# Minibinder mutants against a Holliday junction resolvase

The target is a Holliday junction resolvase from Pseudomonadota; the sequence may be one domain of it.

Target sequence: MPTTKKNSTTLVTEVSVDPAAGPPKVEVPATHLEKWQAAAASAAKTGRMANTLAKALAQRSSKRWKFVDFLGPAGRESAGIVDIVAIRKSGGKPNHPAHPQLKSLDLFDITLIQVKGGSAPKPTEEDIDRLKAVKDVYRAKAIVLFQWRKGVASGFYLLDEVTHAWVQTPSKALFGS

Starting binder, 65 residues: QEMSEEEEKEFEKLFERLEMLMKKKEKIEERGGDDEEDEEIIEMLEKMMDRILDMMEEIPEKAAQ

Modelled complex:
Amino acid sequence: MPTTKKNSTTLVTEVSVDPAAGPPKVEVPATHLEKWQAAAASAAKTGRMANTLAKALAQRSSKRWKFVDFLGPAGRESAGIVDIVAIRKSGGKPNHPAHPQLKSLDLFDITLIQVKGGSAPKPTEEDIDRLKAVKDVYRAKAIVLFQWRKGVASGFYLLDEVTHAWVQTPSKALFGS
Amino acid sequence: QEMSEEEEKEFEKLFERLEMLMKKKEKIEERGGDDEEDEEIIEMLEKMMDRILDMMEEIPEKAAQ
Repeated sequence: MPTTKKNSTTLVTEVSVDPAAGPPKVEVPATHLEKWQAAAASAAKTGRMANTLAKALAQRSSKRWKFVDFLGPAGRESAGIVDIVAIRKSGGKPNHPAHPQLKSLDLFDITLIQVKGGSAPKPTEEDIDRLKAVKDVYRAKAIVLFQWRKGVASGFYLLDEVTHAWVQTPSKALFGS
Repeated sequence: QEMSEEEEKEFEKLFERLEMLMKKKEKIEERGGDDEEDEEIIEMLEKMMDRILDMMEEIPEKAAQ
């Protein structure tokens, strides 16, 4: 008995202009689709691994920072420029003359973390501008990149906001106090 | 420096164990995670995760030598 799959009339959303015949159908061979789907799944797995490693390594260095990520249910990165937010209560006496009622530990320190796994390129100048804007809006303390590649030791990098250089910085220096 | 295929498989196995431990810790923390038994379990999980992270860091370091 033949098994017929009536999957998907894959429609070309781009209707050809006009011809006497119906719109042409462009077919991608099944092995091509399988290869593209496998590559997409592998890239998603690598991104999830990098995000999980960033969180684990940062938590390892910190007793006071909390780390929140926004991975979706399948472990895929969320939209937006920041992948992980690090938050802790700020120690010391607040320096806010307009709000003298504030006490130690009433405010928060916020650090913004972007994660890059595999062959993903470093943030572009446009990405850096977006990260700096987020930092300004939330009055965050720092912008950090975590980069992980297969075969290379992972690393945290602090953004130099003047030069836009990424300076490799140990996680204990970023989160250890 | 590149890890061998065997080293990559070892790294991925360690990662899967790490992820499992992180999920266990997160579930305990979602329950509240504030009584003494939960704190002891979390501390044990953190020690296990630390050992796995050390092992994962050693694999690229050996390959670089």

Every structure and every binding effect on this page is a computer prediction; none of these binders has been made or tested in the lab.

1. The first mutant is L53V. The binder's L53, in helix 2, packs on the target's A56, L57 and R60. The replacement is disfavored by the calculation, and the starting design stays the current lead. V53 keeps only the contact with the target's L57. Valine is smaller than leucine, so it probably covers less of this nonpolar patch. Elsewhere, the binder's M3 and M22 each lose a contact, while L18 gains one with the target's T52.

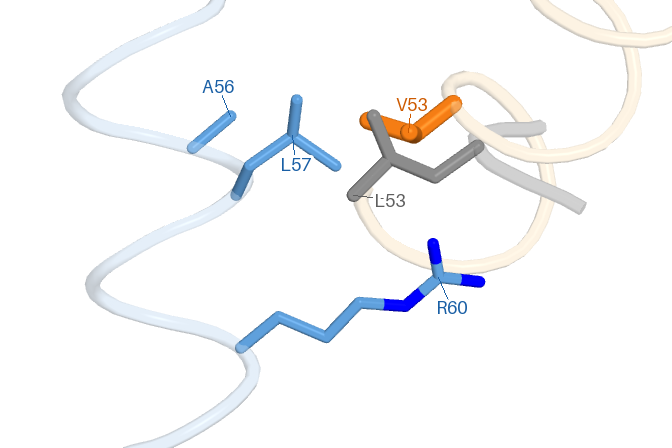
Close-up of L53V with the target's A56, L57 and R60; the old side chain is gray, the new one orange and the target's residues blue. Each close-up shows one of several predicted models, with close polar atoms joined by dashes; the text counts only contacts that most of the models share.

2. This mutant is F15M + E26I + L53R, made on the starting design. The binder's F15, in helix 1, packs on the target's M49, T52 and L53. E26, near the end of the same helix, forms a salt bridge with the target's K55, and L53 sits against A56, L57 and R60. The mutant comes out far behind in the prediction, and the lead is unchanged. The model no longer places the binder with any confidence, so there are no new contacts to read. An arginine at 53 would bring positive charge close to the target's R60, which may contribute, but the three replacements cannot be separated.

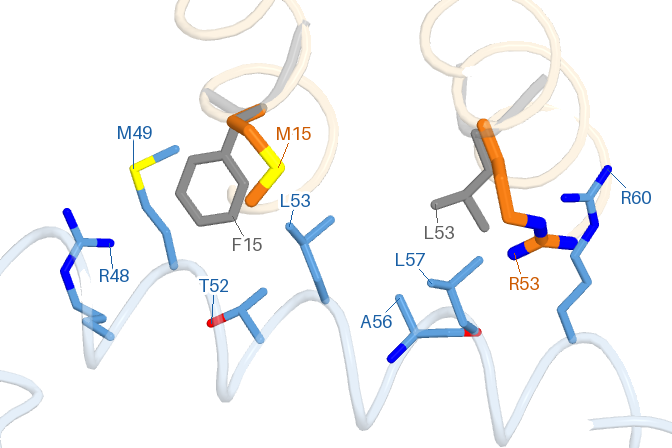
Close-up of L53R and F15M, with the mutant laid onto the earlier design's pose, near the target's R48, M49, T52, L53, A56, L57 and R60.

3. E26Q changes one residue, the binder's E26, which pairs with the target's K55. Predicted affinity is essentially unchanged, and the starting design remains the lead. Q26 has no steady contact with the target, and the binder's E8 also loses its packing on K150. Glutamine has no charge to offer a lysine, so the bridge is lost; the flat result suggests that the bridge adds little in the model.

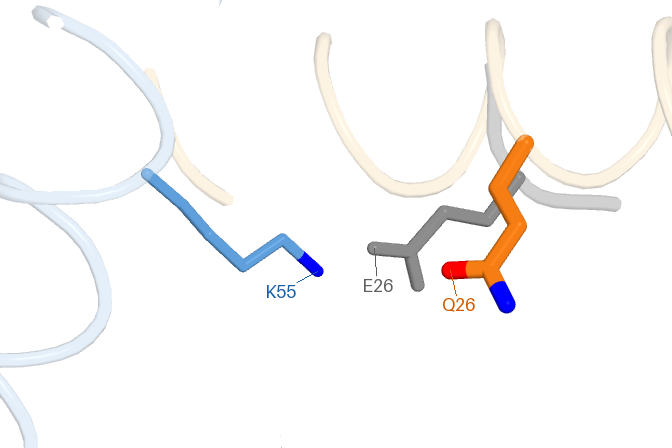
Close-up of E26Q with the target's K55.

4. L18V shortens a side chain in the middle of helix 1, where the binder's L18 lies at the edge of contact with the target's L53 and A56. The mutant is expected to be a weaker binder, and the lead stays as it is. V18 is near A56 only. The binder's M3 and E8 lose their packing on K150, and M22 loses T52, while K25 gains a hydrogen bond to Q59. The smaller valine probably fills the space less well.

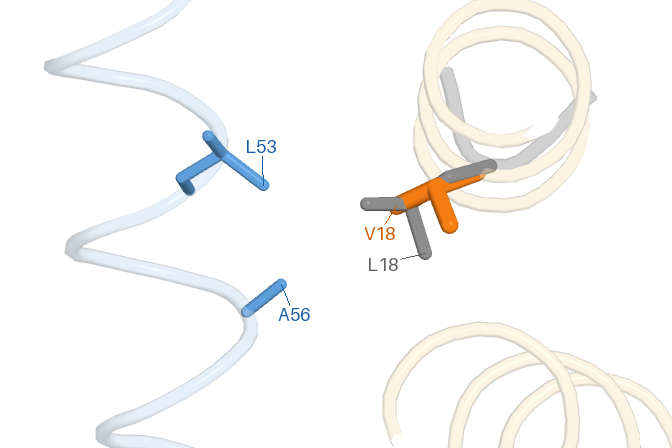
Close-up of L18V with the target's L53 and A56.

5. E12P places a proline within helix 1. The binder's E12 is only loosely near the target's K45. The predicted effect is strongly negative, and the replacement is not carried forward. P12 stays just as loosely near K45, but contacts are lost on either side of it: M3 with G151, E8 with K150 and F15 with the target's L53. Proline disrupts helices, so the likely cost is to the shape of the helix rather than to a contact at position 12.

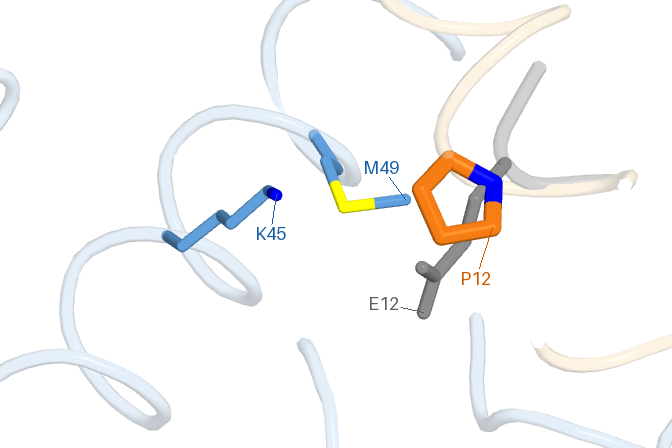
Close-up of E12P with the target's K45 and M49.

6. I41D exchanges a nonpolar residue for a charged one at the binder's I41, in helix 2, which has no steady contact with the target. The calculation sees no real difference, and the lead is kept. D41 makes no steady contact either. With nothing at the interface to gain or lose, a neutral result is unsurprising.

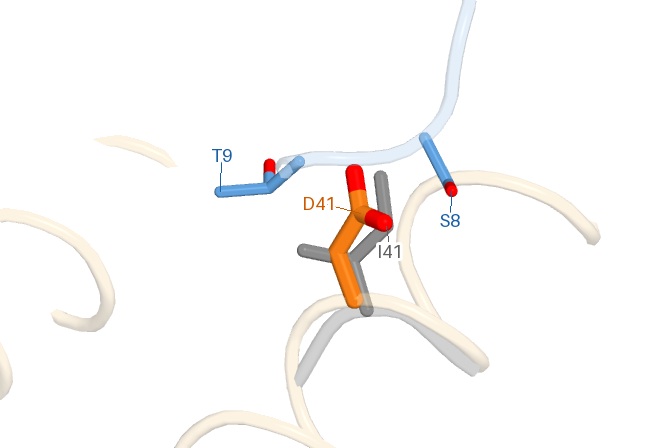
Close-up of I41D, with the old binder laid onto the new pose, near the target's S8 and T9.

7. This mutant is Q1S + E12D. The binder's Q1, in the loop before helix 1, is at the edge of contact with the target's G151, and E12 is loosely near K45. The pair comes out ahead in the prediction, so both replacements are carried forward in a new current lead. S1 is placed much as Q1 was. D12 now forms salt bridges with the target's K45 and K150, and the binder's F11 also reaches K150. A negative charge between two lysines is a plausible source of the gain, although neither replacement is tested alone.

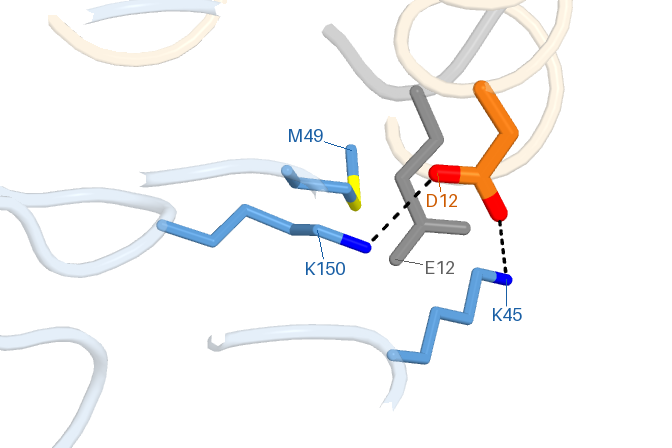
Close-up of E12D with the target's K45, M49 and K150.

8. E8I + F15Y + D50Y is made on the new lead. The binder's E8 packs on the target's K150, F15 packs on M49, T52 and L53, and D50, in helix 2, forms a salt bridge with R60. Predicted affinity decreases sharply, and the lead does not change. I8 and Y15 keep the old packing, and Y15 adds a hydrogen bond to T52. Y50 packs on R60 but cannot replace the charge pair. Contacts from F11, D12 and P60 are also lost. These changes do not obviously account for so large a drop, and no single replacement can be blamed.

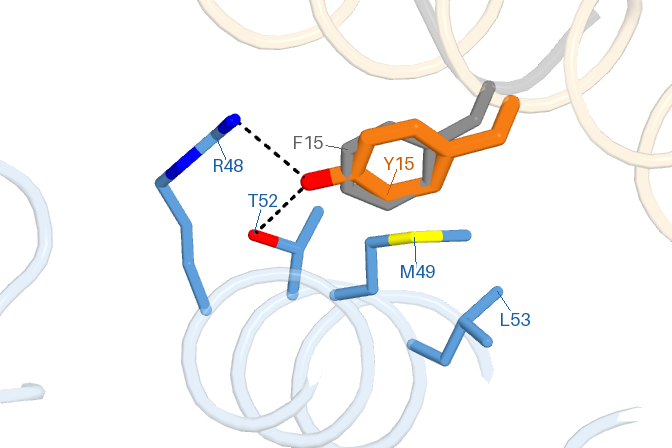
Close-up of F15Y with the target's R48, M49, T52 and L53.

9. M49R changes the binder's own M49, in helix 2, which only just reaches the target's Q59. The replacement is favored by the calculation, and R49 joins S1 and D12 in the current lead. R49 packs on the target's A56 and Q59 and forms a hydrogen bond to Q59. The binder's D50 loses its salt bridge with R60, evidently without spoiling the result. A long, polar side chain probably suits a glutamine better than methionine does.

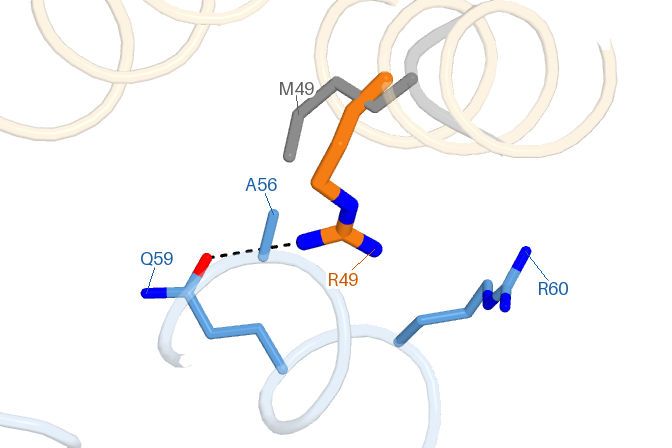
Close-up of M49R with the target's A56, Q59 and R60.

10. M22F puts an aromatic ring at the binder's M22, which packs on the target's K55 and A56 from helix 1. The mutant is expected to be a much weaker binder, and the lead stands. Yet F22 keeps both contacts and adds T52, and L18 gains T52 as well. The contacts do not explain the drop; one possibility is that the rigid ring fits less easily than flexible methionine.

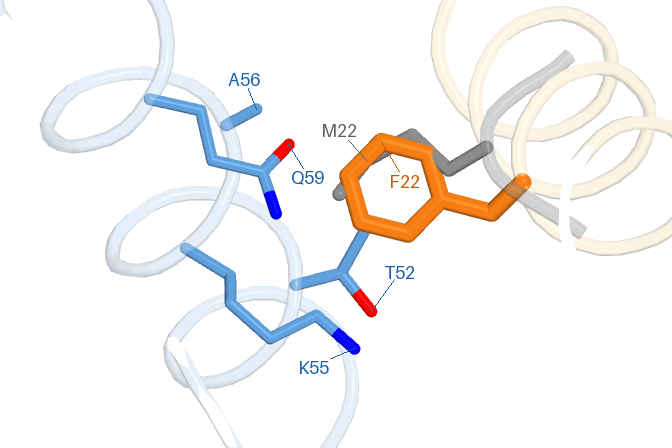
Close-up of M22F with the target's T52, K55, A56 and Q59.

11. F11W enlarges an aromatic residue in helix 1. The binder's F11 packs on the target's M49, W148 and K150. The predicted effect is close to nil, and the lead is retained. W11 keeps all three contacts and adds the target's L53, while K25 gains a hydrogen bond to Q59. Against that, M3 loses G151 and D12 loses its bridge with K45. The gains and losses may simply offset each other.

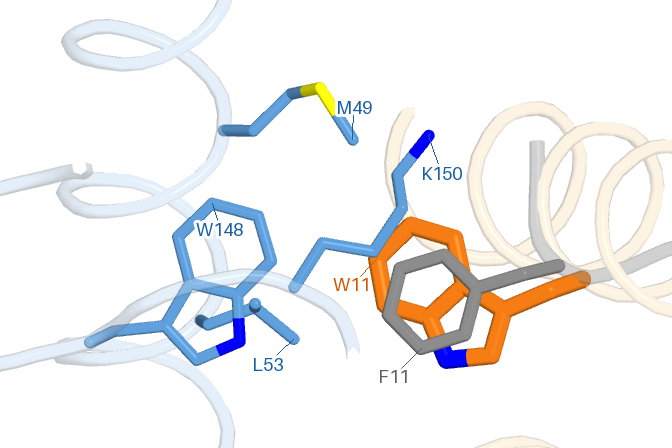
Close-up of F11W with the target's M49, L53, W148 and K150.

12. E10R reverses a charge at the binder's E10, a helix 1 residue with no steady contact with the target. It is predicted to bind about as well as the current lead, which is kept. R10 touches nothing steadily either, though the nearby E8 now forms a salt bridge with the target's K150. That extra bridge seems to bring little by itself.

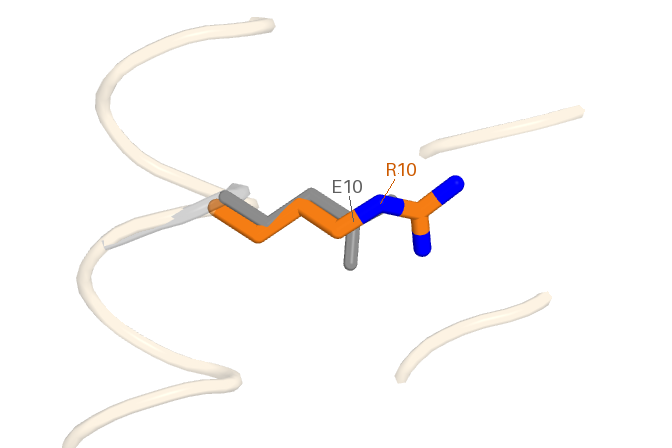
Close-up of E10R; no target residue is close enough to be drawn.

13. This mutant is M22K + I52A + D54T. The binder's M22 packs on the target's K55 and A56, I52 has no steady contact, and D54 forms a salt bridge with R60. The combination is disfavored by the calculation, and nothing is carried forward. None of the three new residues holds a steady contact, and the binder settles in a different pose. K22 would bring a positive charge towards the target's K55, and T54 cannot pair with R60; either may matter, but the mutant does not separate them.

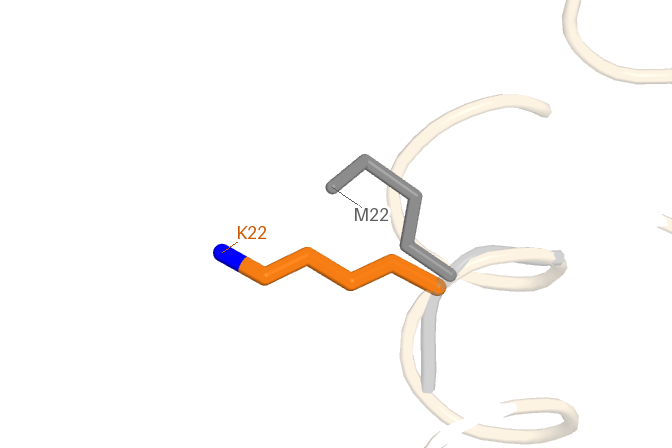
Close-up of M22K, with the old binder laid onto the new pose; no target residue is close enough to be drawn.

14. F11W + K25R returns to tryptophan at 11, where F11 packs on the target's M49, W148 and K150, and adds a replacement at the binder's K25, which is loosely near Q59. The pair is level with the current lead in the prediction, so the lead remains. W11 again adds the target's L53, and again the contacts of M3 with G151 and D12 with K45 disappear. R25 sits no closer to Q59 than K25 did. One positive side chain for another is a mild change, in keeping with the result.

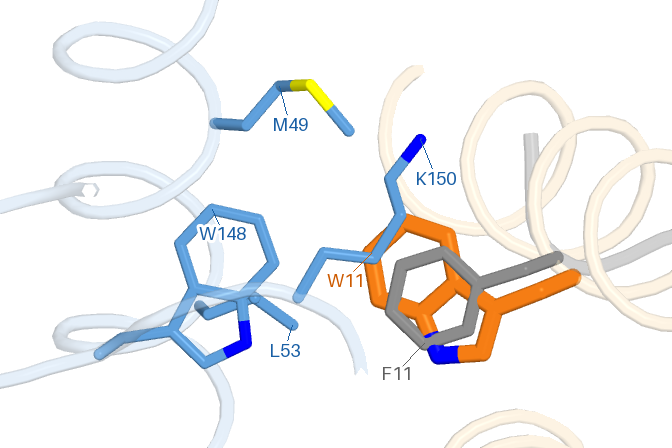
Close-up of F11W with the target's M49, L53, W148 and K150.

15. E57I removes a charge from helix 2, where the binder's E57 forms a salt bridge with the target's R60. Predicted affinity decreases, and the lead is unchanged. I57 has no steady contact with the target. M3 loses G151, and the binder's E26 ends up near the target's D69, which has the same charge. Isoleucine cannot pair with an arginine, which is probably the main cost.

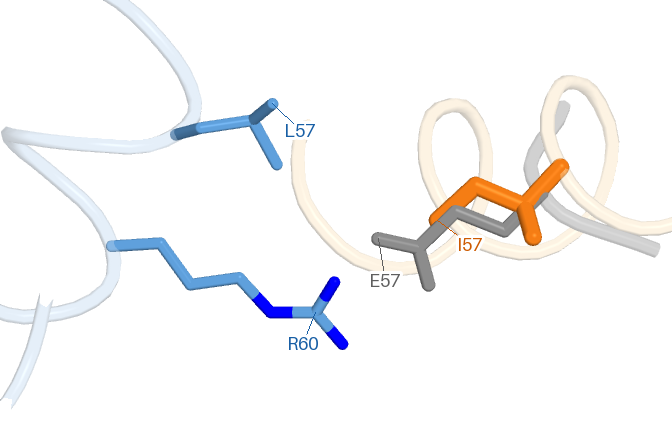
Close-up of E57I with the target's L57 and R60.

16. This mutant is F11W + M20G + P60V. The binder's F11 packs on the target's M49, W148 and K150, while M20, in helix 1, and P60, at the end of helix 2, have no steady contact. The mutant is expected to be a stronger binder, and all three replacements enter the lead. W11 adds the target's L53, V60 packs on G151 and V152, and E8 gains a salt bridge with K150; D12 gives up K45. Since F11W alone is neutral, the new nonpolar contacts of V60 are a likely source of the gain, but M20G is never tested separately.

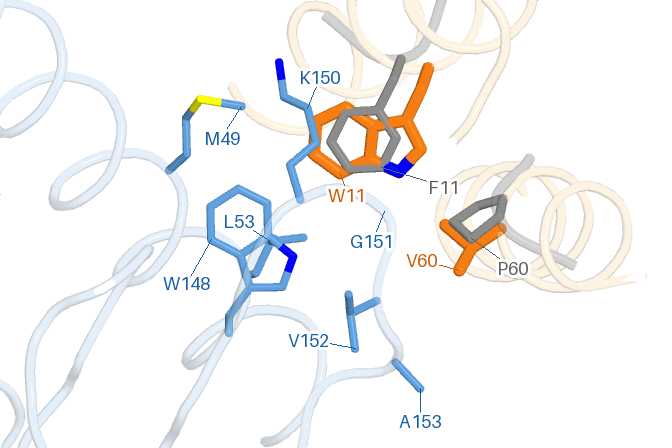
Close-up of F11W and P60V with the target's M49, L53, W148, K150, G151, V152 and A153.

The best design overall is this last mutant, which carries Q1S, F11W, E12D, M20G, M49R and P60V. It is predicted to bind far better than the starting design, and the model places its interface with confidence.

Final binder: SEMSEEEEKEWDKLFERLEGLMKKKEKIEERGGDDEEDEEIIEMLEKMRDRILDMMEEIVEKAAQ

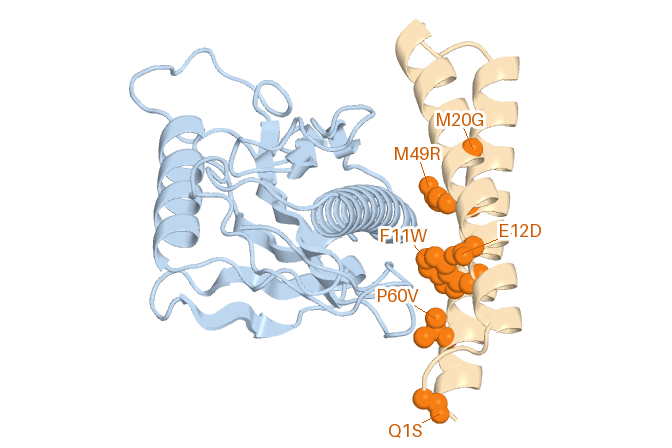
The whole final complex, with the target pale blue, the binder pale orange and the side chains that differ from the start shown as orange spheres.

## What this target wants from a binder

The predictions favor a nonpolar core flanked by charges. In the core, the binder's F15, L18, M22 and L53 face the target's M49, T52, L53, A56 and L57. Leucine is preferred to valine at 18 and 53, and methionine to phenylalanine at 22. Arginine at 53 and lysine at 22 appear only in losing combinations, so the case against them is weaker. At 11, a large aromatic residue suits the surface around W148 and K150, with phenylalanine and tryptophan about equal.

Around the core, the target is rich in positive charge, and acidic side chains suit it. E57, facing R60, is the best supported, because losing it alone is costly. D54 faces the same arginine, but is tested only in combination. D12 near K150 arrives with a gain shared with Q1S, while E26 opposite K55 seems dispensable. Arginine at 49 suits Q59, and a small nonpolar residue at 60 probably suits G151 and V152.

The predictions also advise against proline within helix 1, and against judging a replacement by its contacts alone: M22F keeps all of its contacts and still falls far behind.